# Substitutions in a minibinder against a DUF7716 domain-containing protein

Target, a DUF7716 domain-containing protein: MTNQMKKIKFADVLSDVANLDWEDALYLPKNKEEWGLNCEAIIENPDNYEDCDVDDNPVAMSKINYRYVLLCDDLLSIIKNLQEQSAWYDLDNAYKAFIFYFENDSFIKLNA

Starting minibinder: VSIFPFPGYPERVQRIVYRIKQAFKELTRLLSDDAESEEVYRVVDEIRRLLDELEEVYREGGDEEVLEYIERSRVIYSRRLKRLLRYIERRR

This is the structural model for those sequences.
């Protein structure tokens, strides 16, 4: 039985970023249409894998149709940035900020 | 929009980190396009120089939170560079 990859609901990842190890990376399903607060994420240290491709995706992740998305340090920065902008932080805004950063390499401004 | 996550952090620090991220994107593009080794290693050397700049800023000191951000960034991107260099070596 192979149970080496620990899957966590993405909403749970975003709601408690302080428990993430900054050395770890976020992996999500390769098909971006599956992304959402209810999809299953993998949080794992990229140095635990022998080989990666040019996109820093381990072979083991590709075999289960997962891909490298962001570093957990990036998630921490995204959430910290969001919290500095708004007294009311919620998971929908966290997810929007995550998607914005993934697509734009920059940080969303809520009250622009 | 903002490429700087923390308005209270020095722009110099955040700009160096942003440049490192952009250099990795360029390196990935070059490798995907089977670019010449000279072009690839020029970008590798740029990443190394940017990491050295972060170390220099770290040595200058400052706010503890900023120093921790610098150190985490140095560790993270040094490790990513090592992984990518291993990829390059295996593809030779």

All structures and binding outcomes here are computed predictions, not measurements.

## P5L, V75L and R80Y

How do P5L, V75L and R80Y affect the starting design, our first template?

Predicted affinity decreases sharply, so the template stays. In the binder's loop, L5 loses proline's backbone hydrogen bond to target N81, and V1 and S2 also lose contacts. On helix 3, Y80 trades a salt bridge with target D56 for packing, while L75 still meets target W22. The loop and salt bridge losses could both contribute.

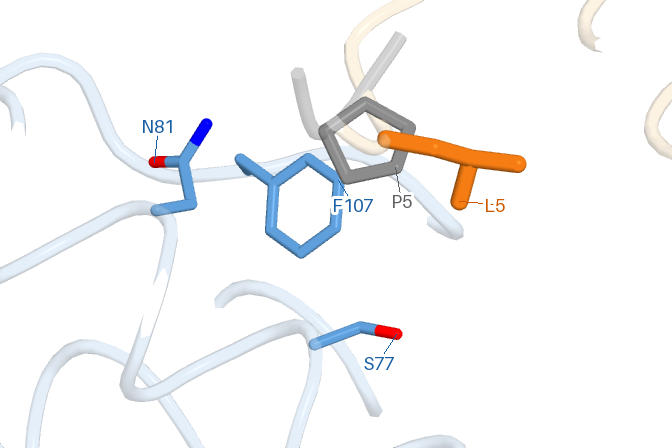
P5L beside target S77, N81 and F107, with the old side chain gray, the new one orange and target residues blue. Each close-up shows one of several predicted models, with close polar atoms joined by dashes; the text follows the consensus of the predictions, so the two can differ.

## R72H

What happens with histidine in place of the binder's R72?

Predicted affinity hardly changes, and the template keeps arginine. This helix 3 position gives up its salt bridge to target D73 but still packs against target W22 and adds a hydrogen bond to it, which may compensate.

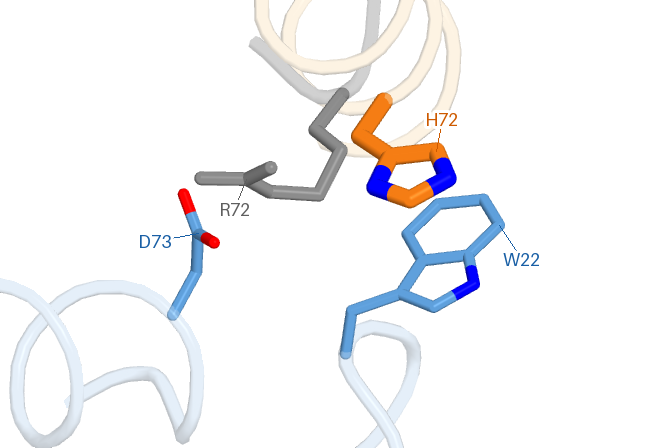
R72H with target W22 and D73.

## K21R

Does K21R, on the binder's helix 1, make a difference?

The variant is predicted to bind about as well and is not adopted. Arginine keeps the hydrogen bond to target Y101 and moves the salt bridge from target D74 to D105, apparently an even exchange.

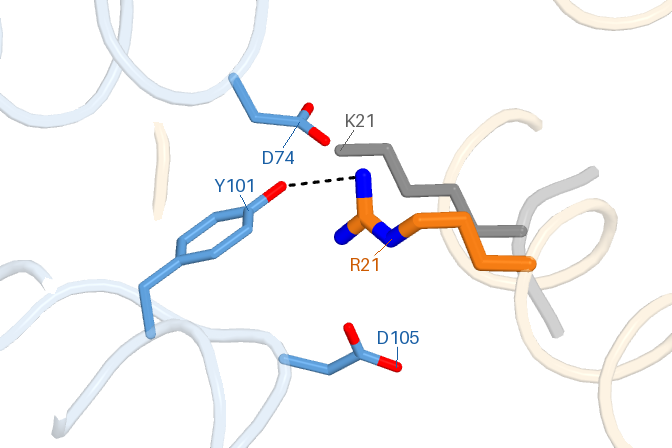
K21R among target D74, Y101 and D105.

## P5K, R80Y and Y87R

What comes of combining P5K, R80Y and Y87R?

This variant underperforms in silico and is dropped. The binder shifts, and R87 takes over the salt bridge to target D56 that position 80 gives up. That may not repay the loss of Y87's packing against target D53 and V54, or of several loop contacts, including those of P5.

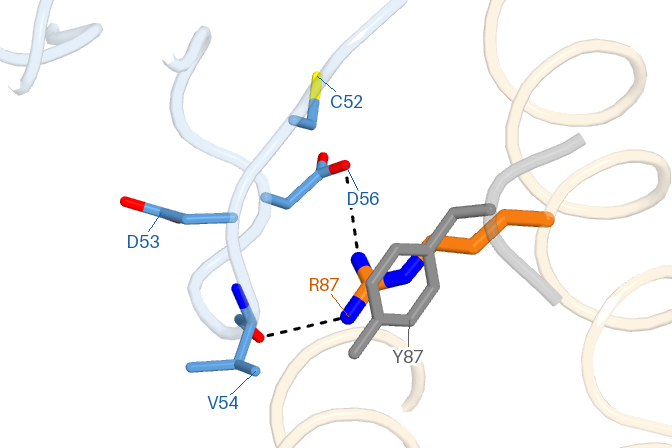
Y87R near target C52, D53, V54 and D56.

## I76M, R80K and R83K

How does helix 3 respond to I76M, R80K and R83K?

Predicted affinity is lower, leaving the template unchanged. Both lysines still pair with target D56, but position 83 loses its second salt bridge, to target D47, and M76 packs against target E23 instead of D73. Arginine's broad guanidinium group may span two acids better than lysine can, though no substitution is isolated here.

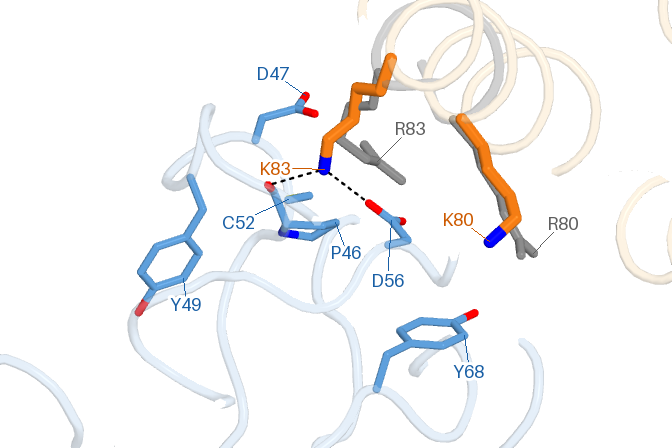
R83K and R80K with target P46, D47 and D56.

## R83Q

What does R83Q do by itself?

It is predicted to impair binding severely, so arginine stays. Neutral glutamine hydrogen-bonds to the backbone of target P46 but forfeits the salt bridges to target D47 and D56. Binder P5 and T28 also lose hydrogen bonds. A positive charge between these two acids appears important.

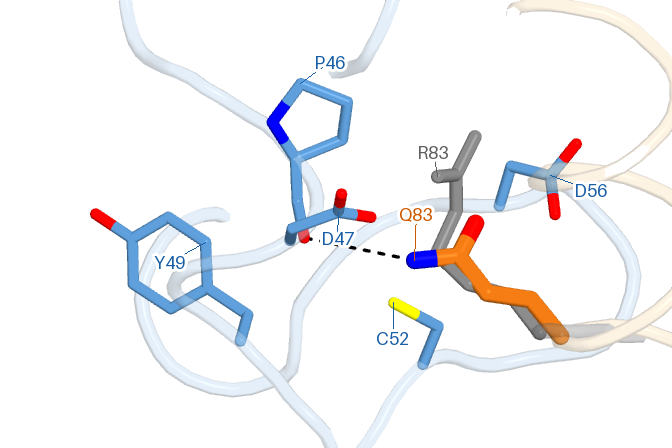
R83Q amid target P46, D47 and D56.

## R86K

Does exchanging the binder's R86 for lysine matter?

Predicted affinity holds steady, and the template is retained. On helix 3, arginine only grazes target Y49 and E50, and lysine only E50, so there seems little to lose.

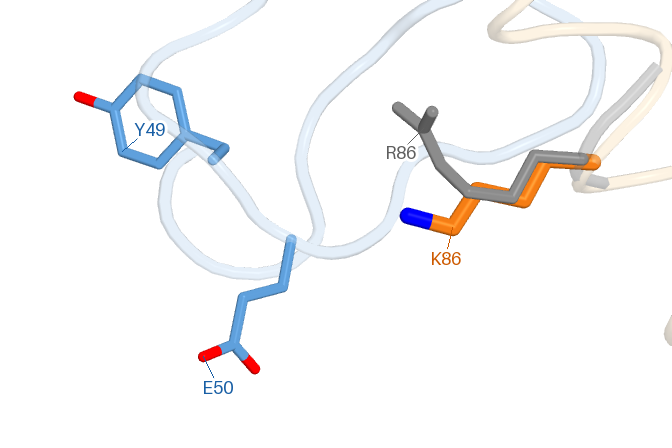
R86K beside target Y49 and E50.

## K21M

What if K21M removes a charge from helix 1?

The variant performs about the same in silico and is not kept. Methionine loses both the salt bridge to target D74 and the hydrogen bond to target Y101, suggesting that neither is essential.

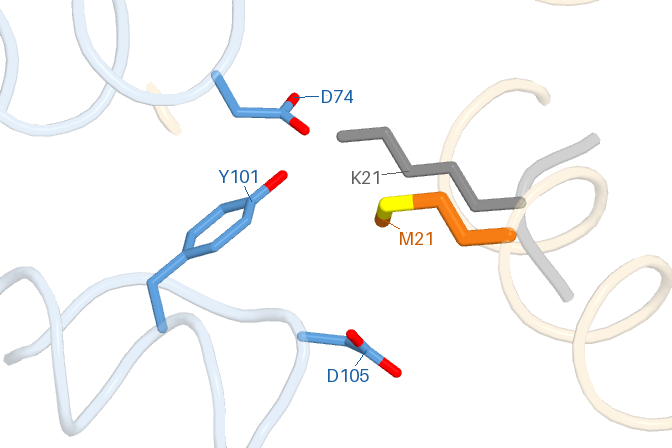
K21M with target D74, Y101 and D105.

## S32K

What if S32K adds a charge to helix 1?

Predicted affinity increases, and this variant becomes the template. Serine scarcely reaches target V54, whereas lysine packs against it and forms a salt bridge with target D55. A long hydrocarbon stem with a positive tip seems well suited to a valine beside an acid.

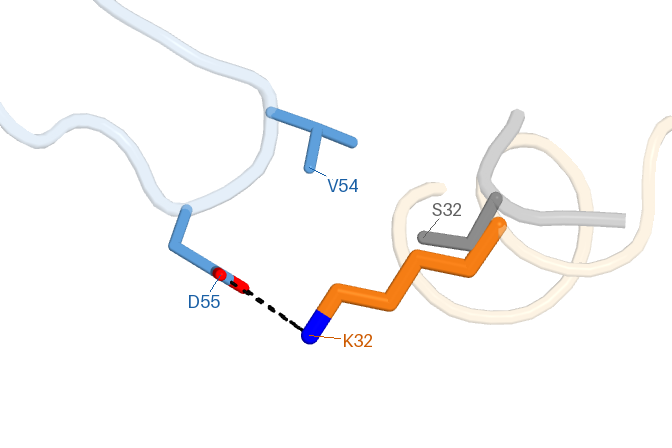
S32K next to target V54 and D55.

## L84A

How does shortening the binder's L84 to alanine turn out?

Predicted binding is essentially unchanged, and leucine stays. This helix 3 residue only brushes target V54, and alanine makes no lasting contact. The accompanying loss of binder R79's salt bridge to target D47 also appears tolerable.

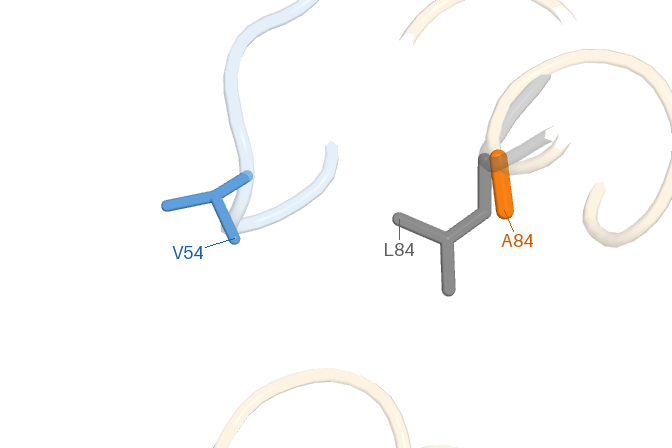
L84A near target V54.

## S2N, F6P and R80E

What follows from S2N and F6P in the loop, with R80E on helix 3?

The variant is predicted to bind worse and is set aside. E80 puts a negative charge near target D56, probably turning attraction into repulsion. The loop changes may also count: P6 meets target F107 instead of S77 and K80, and N2 hydrogen-bonds to target S106 instead of F107.

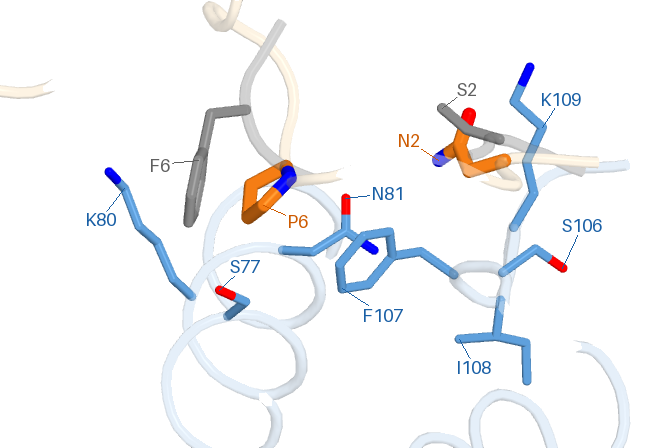
F6P and S2N with target S77, K80, S106 and F107.

## R79F

What is the effect of phenylalanine at binder position 79?

R79F leaves predicted affinity about level and is not carried forward. Salt bridges from helix 3 to target E23 and D47 give way to packing against D47. Charge seems to matter less here than at binder position 83.

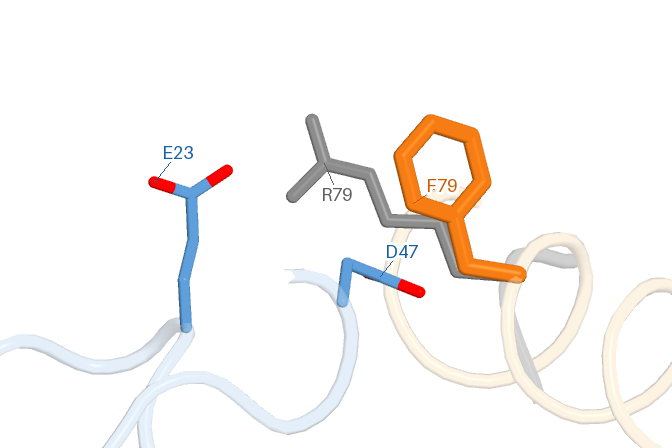
R79F beside target E23 and D47.

## T28W, R72F and Y87I

How does the binder fare with T28W, R72F and Y87I?

Predicted affinity is far lower, and the template stands. The variant cannot be placed reliably, so its contacts offer no explanation. In the template, T28 and Y87 both lie against target V54, and R72 pairs with target D73. Crowding by tryptophan is one untested possibility.

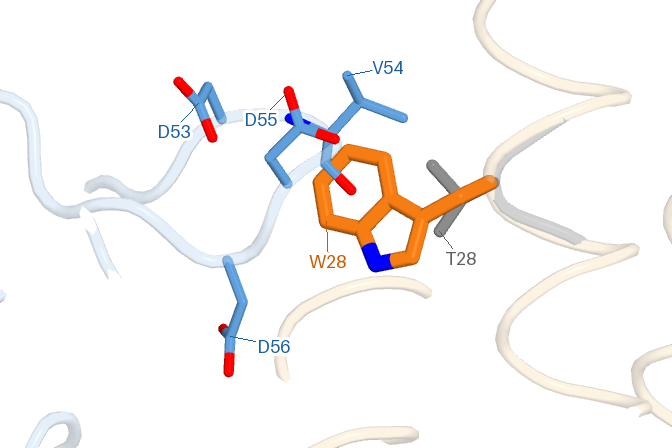
T28W, overlaid on the template's pose, with target D53, V54, D55 and D56.

## K25N, R83Y and L84F

And with K25N, R83Y and L84F?

These substitutions are predicted to impair binding greatly and are discarded. No trustworthy arrangement of the complex emerges. The variant lacks the charges that pair K25 with target D105 and R83 with target D47 and D56. Given R83Q, losing that arginine is a likely contributor.

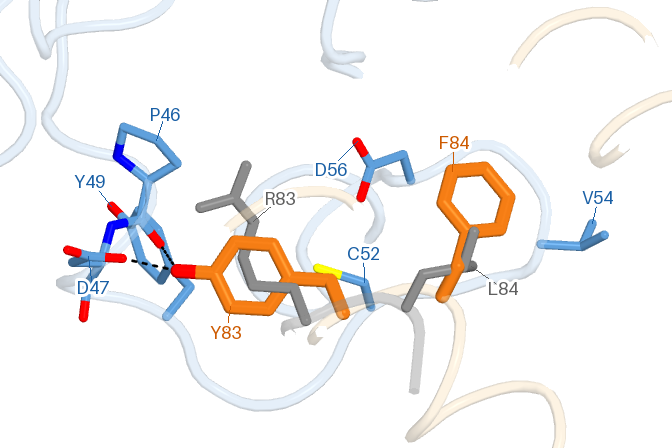
R83Y and L84F with target P46, D47, V54 and D56.

## F4Q, T28S and R90K

Where do F4Q, T28S and R90K lead?

The variant outperforms the template in silico and replaces it. On helix 1, S28 keeps the packing against target V54 and adds a hydrogen bond to target D55. K90 preserves helix 3's salt bridge to target D51, while Q4 in the loop has no stable partner on the target. The new hydrogen bond may help, but the credit cannot be divided.

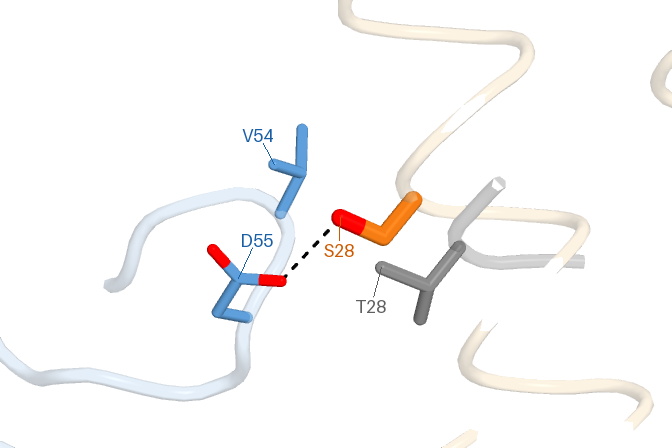
T28S beside target V54 and D55.

## K21Q, Q22N and S28R

What do K21Q, Q22N and S28R do on helix 1?

Predicted affinity decreases steeply, and none is kept. Positions 21 and 22 let go of the target's D74, Y101 and D105 patch, R28 lacks serine's hydrogen bond to target D55, and the binder shifts. Since K21M is tolerated in an earlier template, losing that charge alone is an unlikely explanation.

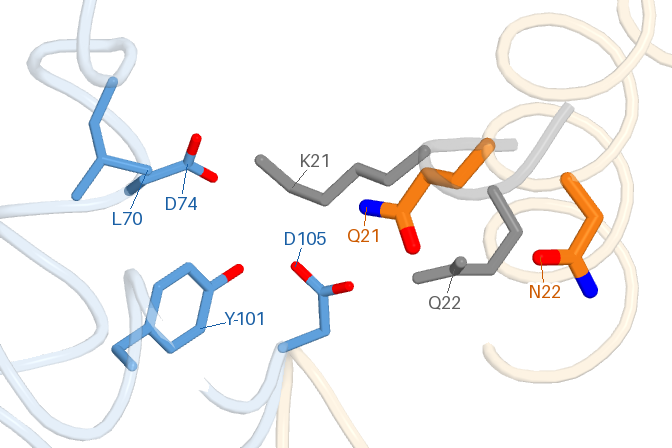
K21Q and Q22N with target L70, D74, Y101 and D105.

## P7R, K32L and R72G

How do P7R, K32L and R72G compare with the template?

The variant is predicted to bind much worse and is rejected. L32 still packs against target V54 but cannot pair with D55. G72 loses the salt bridge to target D73 and most contact with target W22, and glycine may also destabilize helix 3. Loop position 7 stays marginal to the interface.

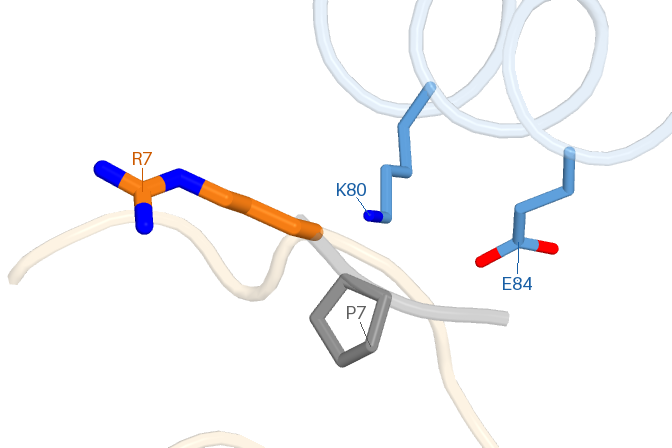
P7R near target K80 and E84.

## K21Y, S28H and I76L

What results from K21Y, S28H and I76L?

Predicted affinity is much lower, so the template remains. The binder docks differently: H28 sits at target W22 and D73 rather than V54 and D55, L76 leaves the target's W22 and L71 patch, and Y21 only skims target E23. A larger residue at 28 may fit the original site poorly, though the substitutions cannot be separated.

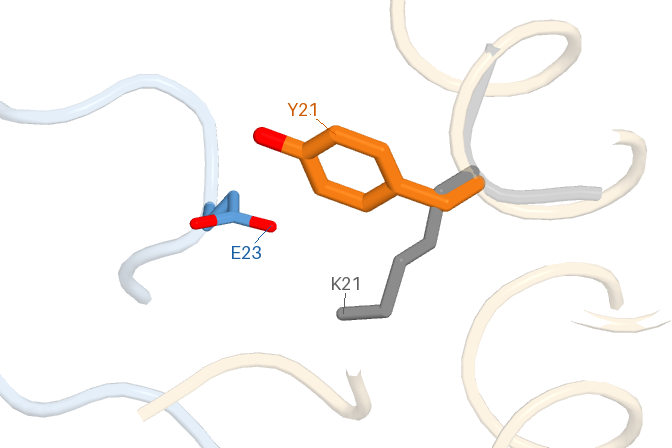
K21Y near target E23, with the template overlaid on the variant's pose.

## The resulting design

The best design carries F4Q, T28S, S32K and R90K, and its predicted affinity is far higher than that of the starting design.

Its sequence is: VSIQPFPGYPERVQRIVYRIKQAFKELSRLLKDDAESEEVYRVVDEIRRLLDELEEVYREGGDEEVLEYIERSRVIYSRRLKRLLRYIEKRR

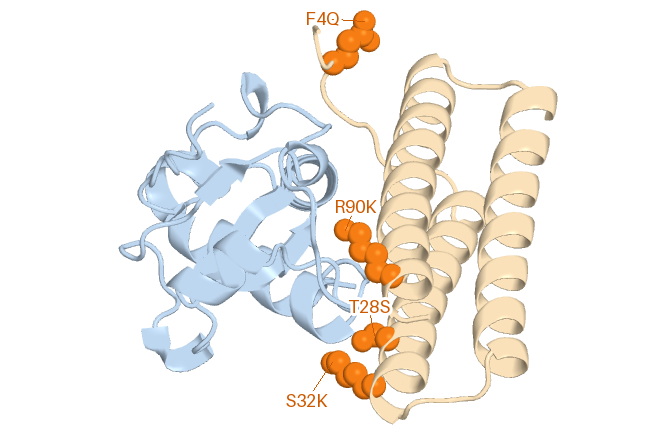
The whole complex, with the target pale blue, the binder pale orange and substituted side chains as orange spheres.

## What does this target want from a binder?

The predictions favor positive side chains facing the target's acids. The clearest cases are binder R83, bridging target D47 and D56, and binder K32, reaching target V54 and D55. Arginine also looks preferable at 80, though it is replaced only in combinations. The charges at binder positions 21, 72 and 79 can each be exchanged for certain neutral residues at little predicted cost.

Hydrophobic packing completes the modelled interface: binder V75, I76 and Y77 cover target W22 and L71, while binder L31, L84 and Y87 gather around target V54. Nearby, a small polar residue appears to suit binder position 28.

The predictions argue against neutralizing R83 and, less certainly because other substitutions come with them, against bulk at 28, an acid at 80 or glycine at 72.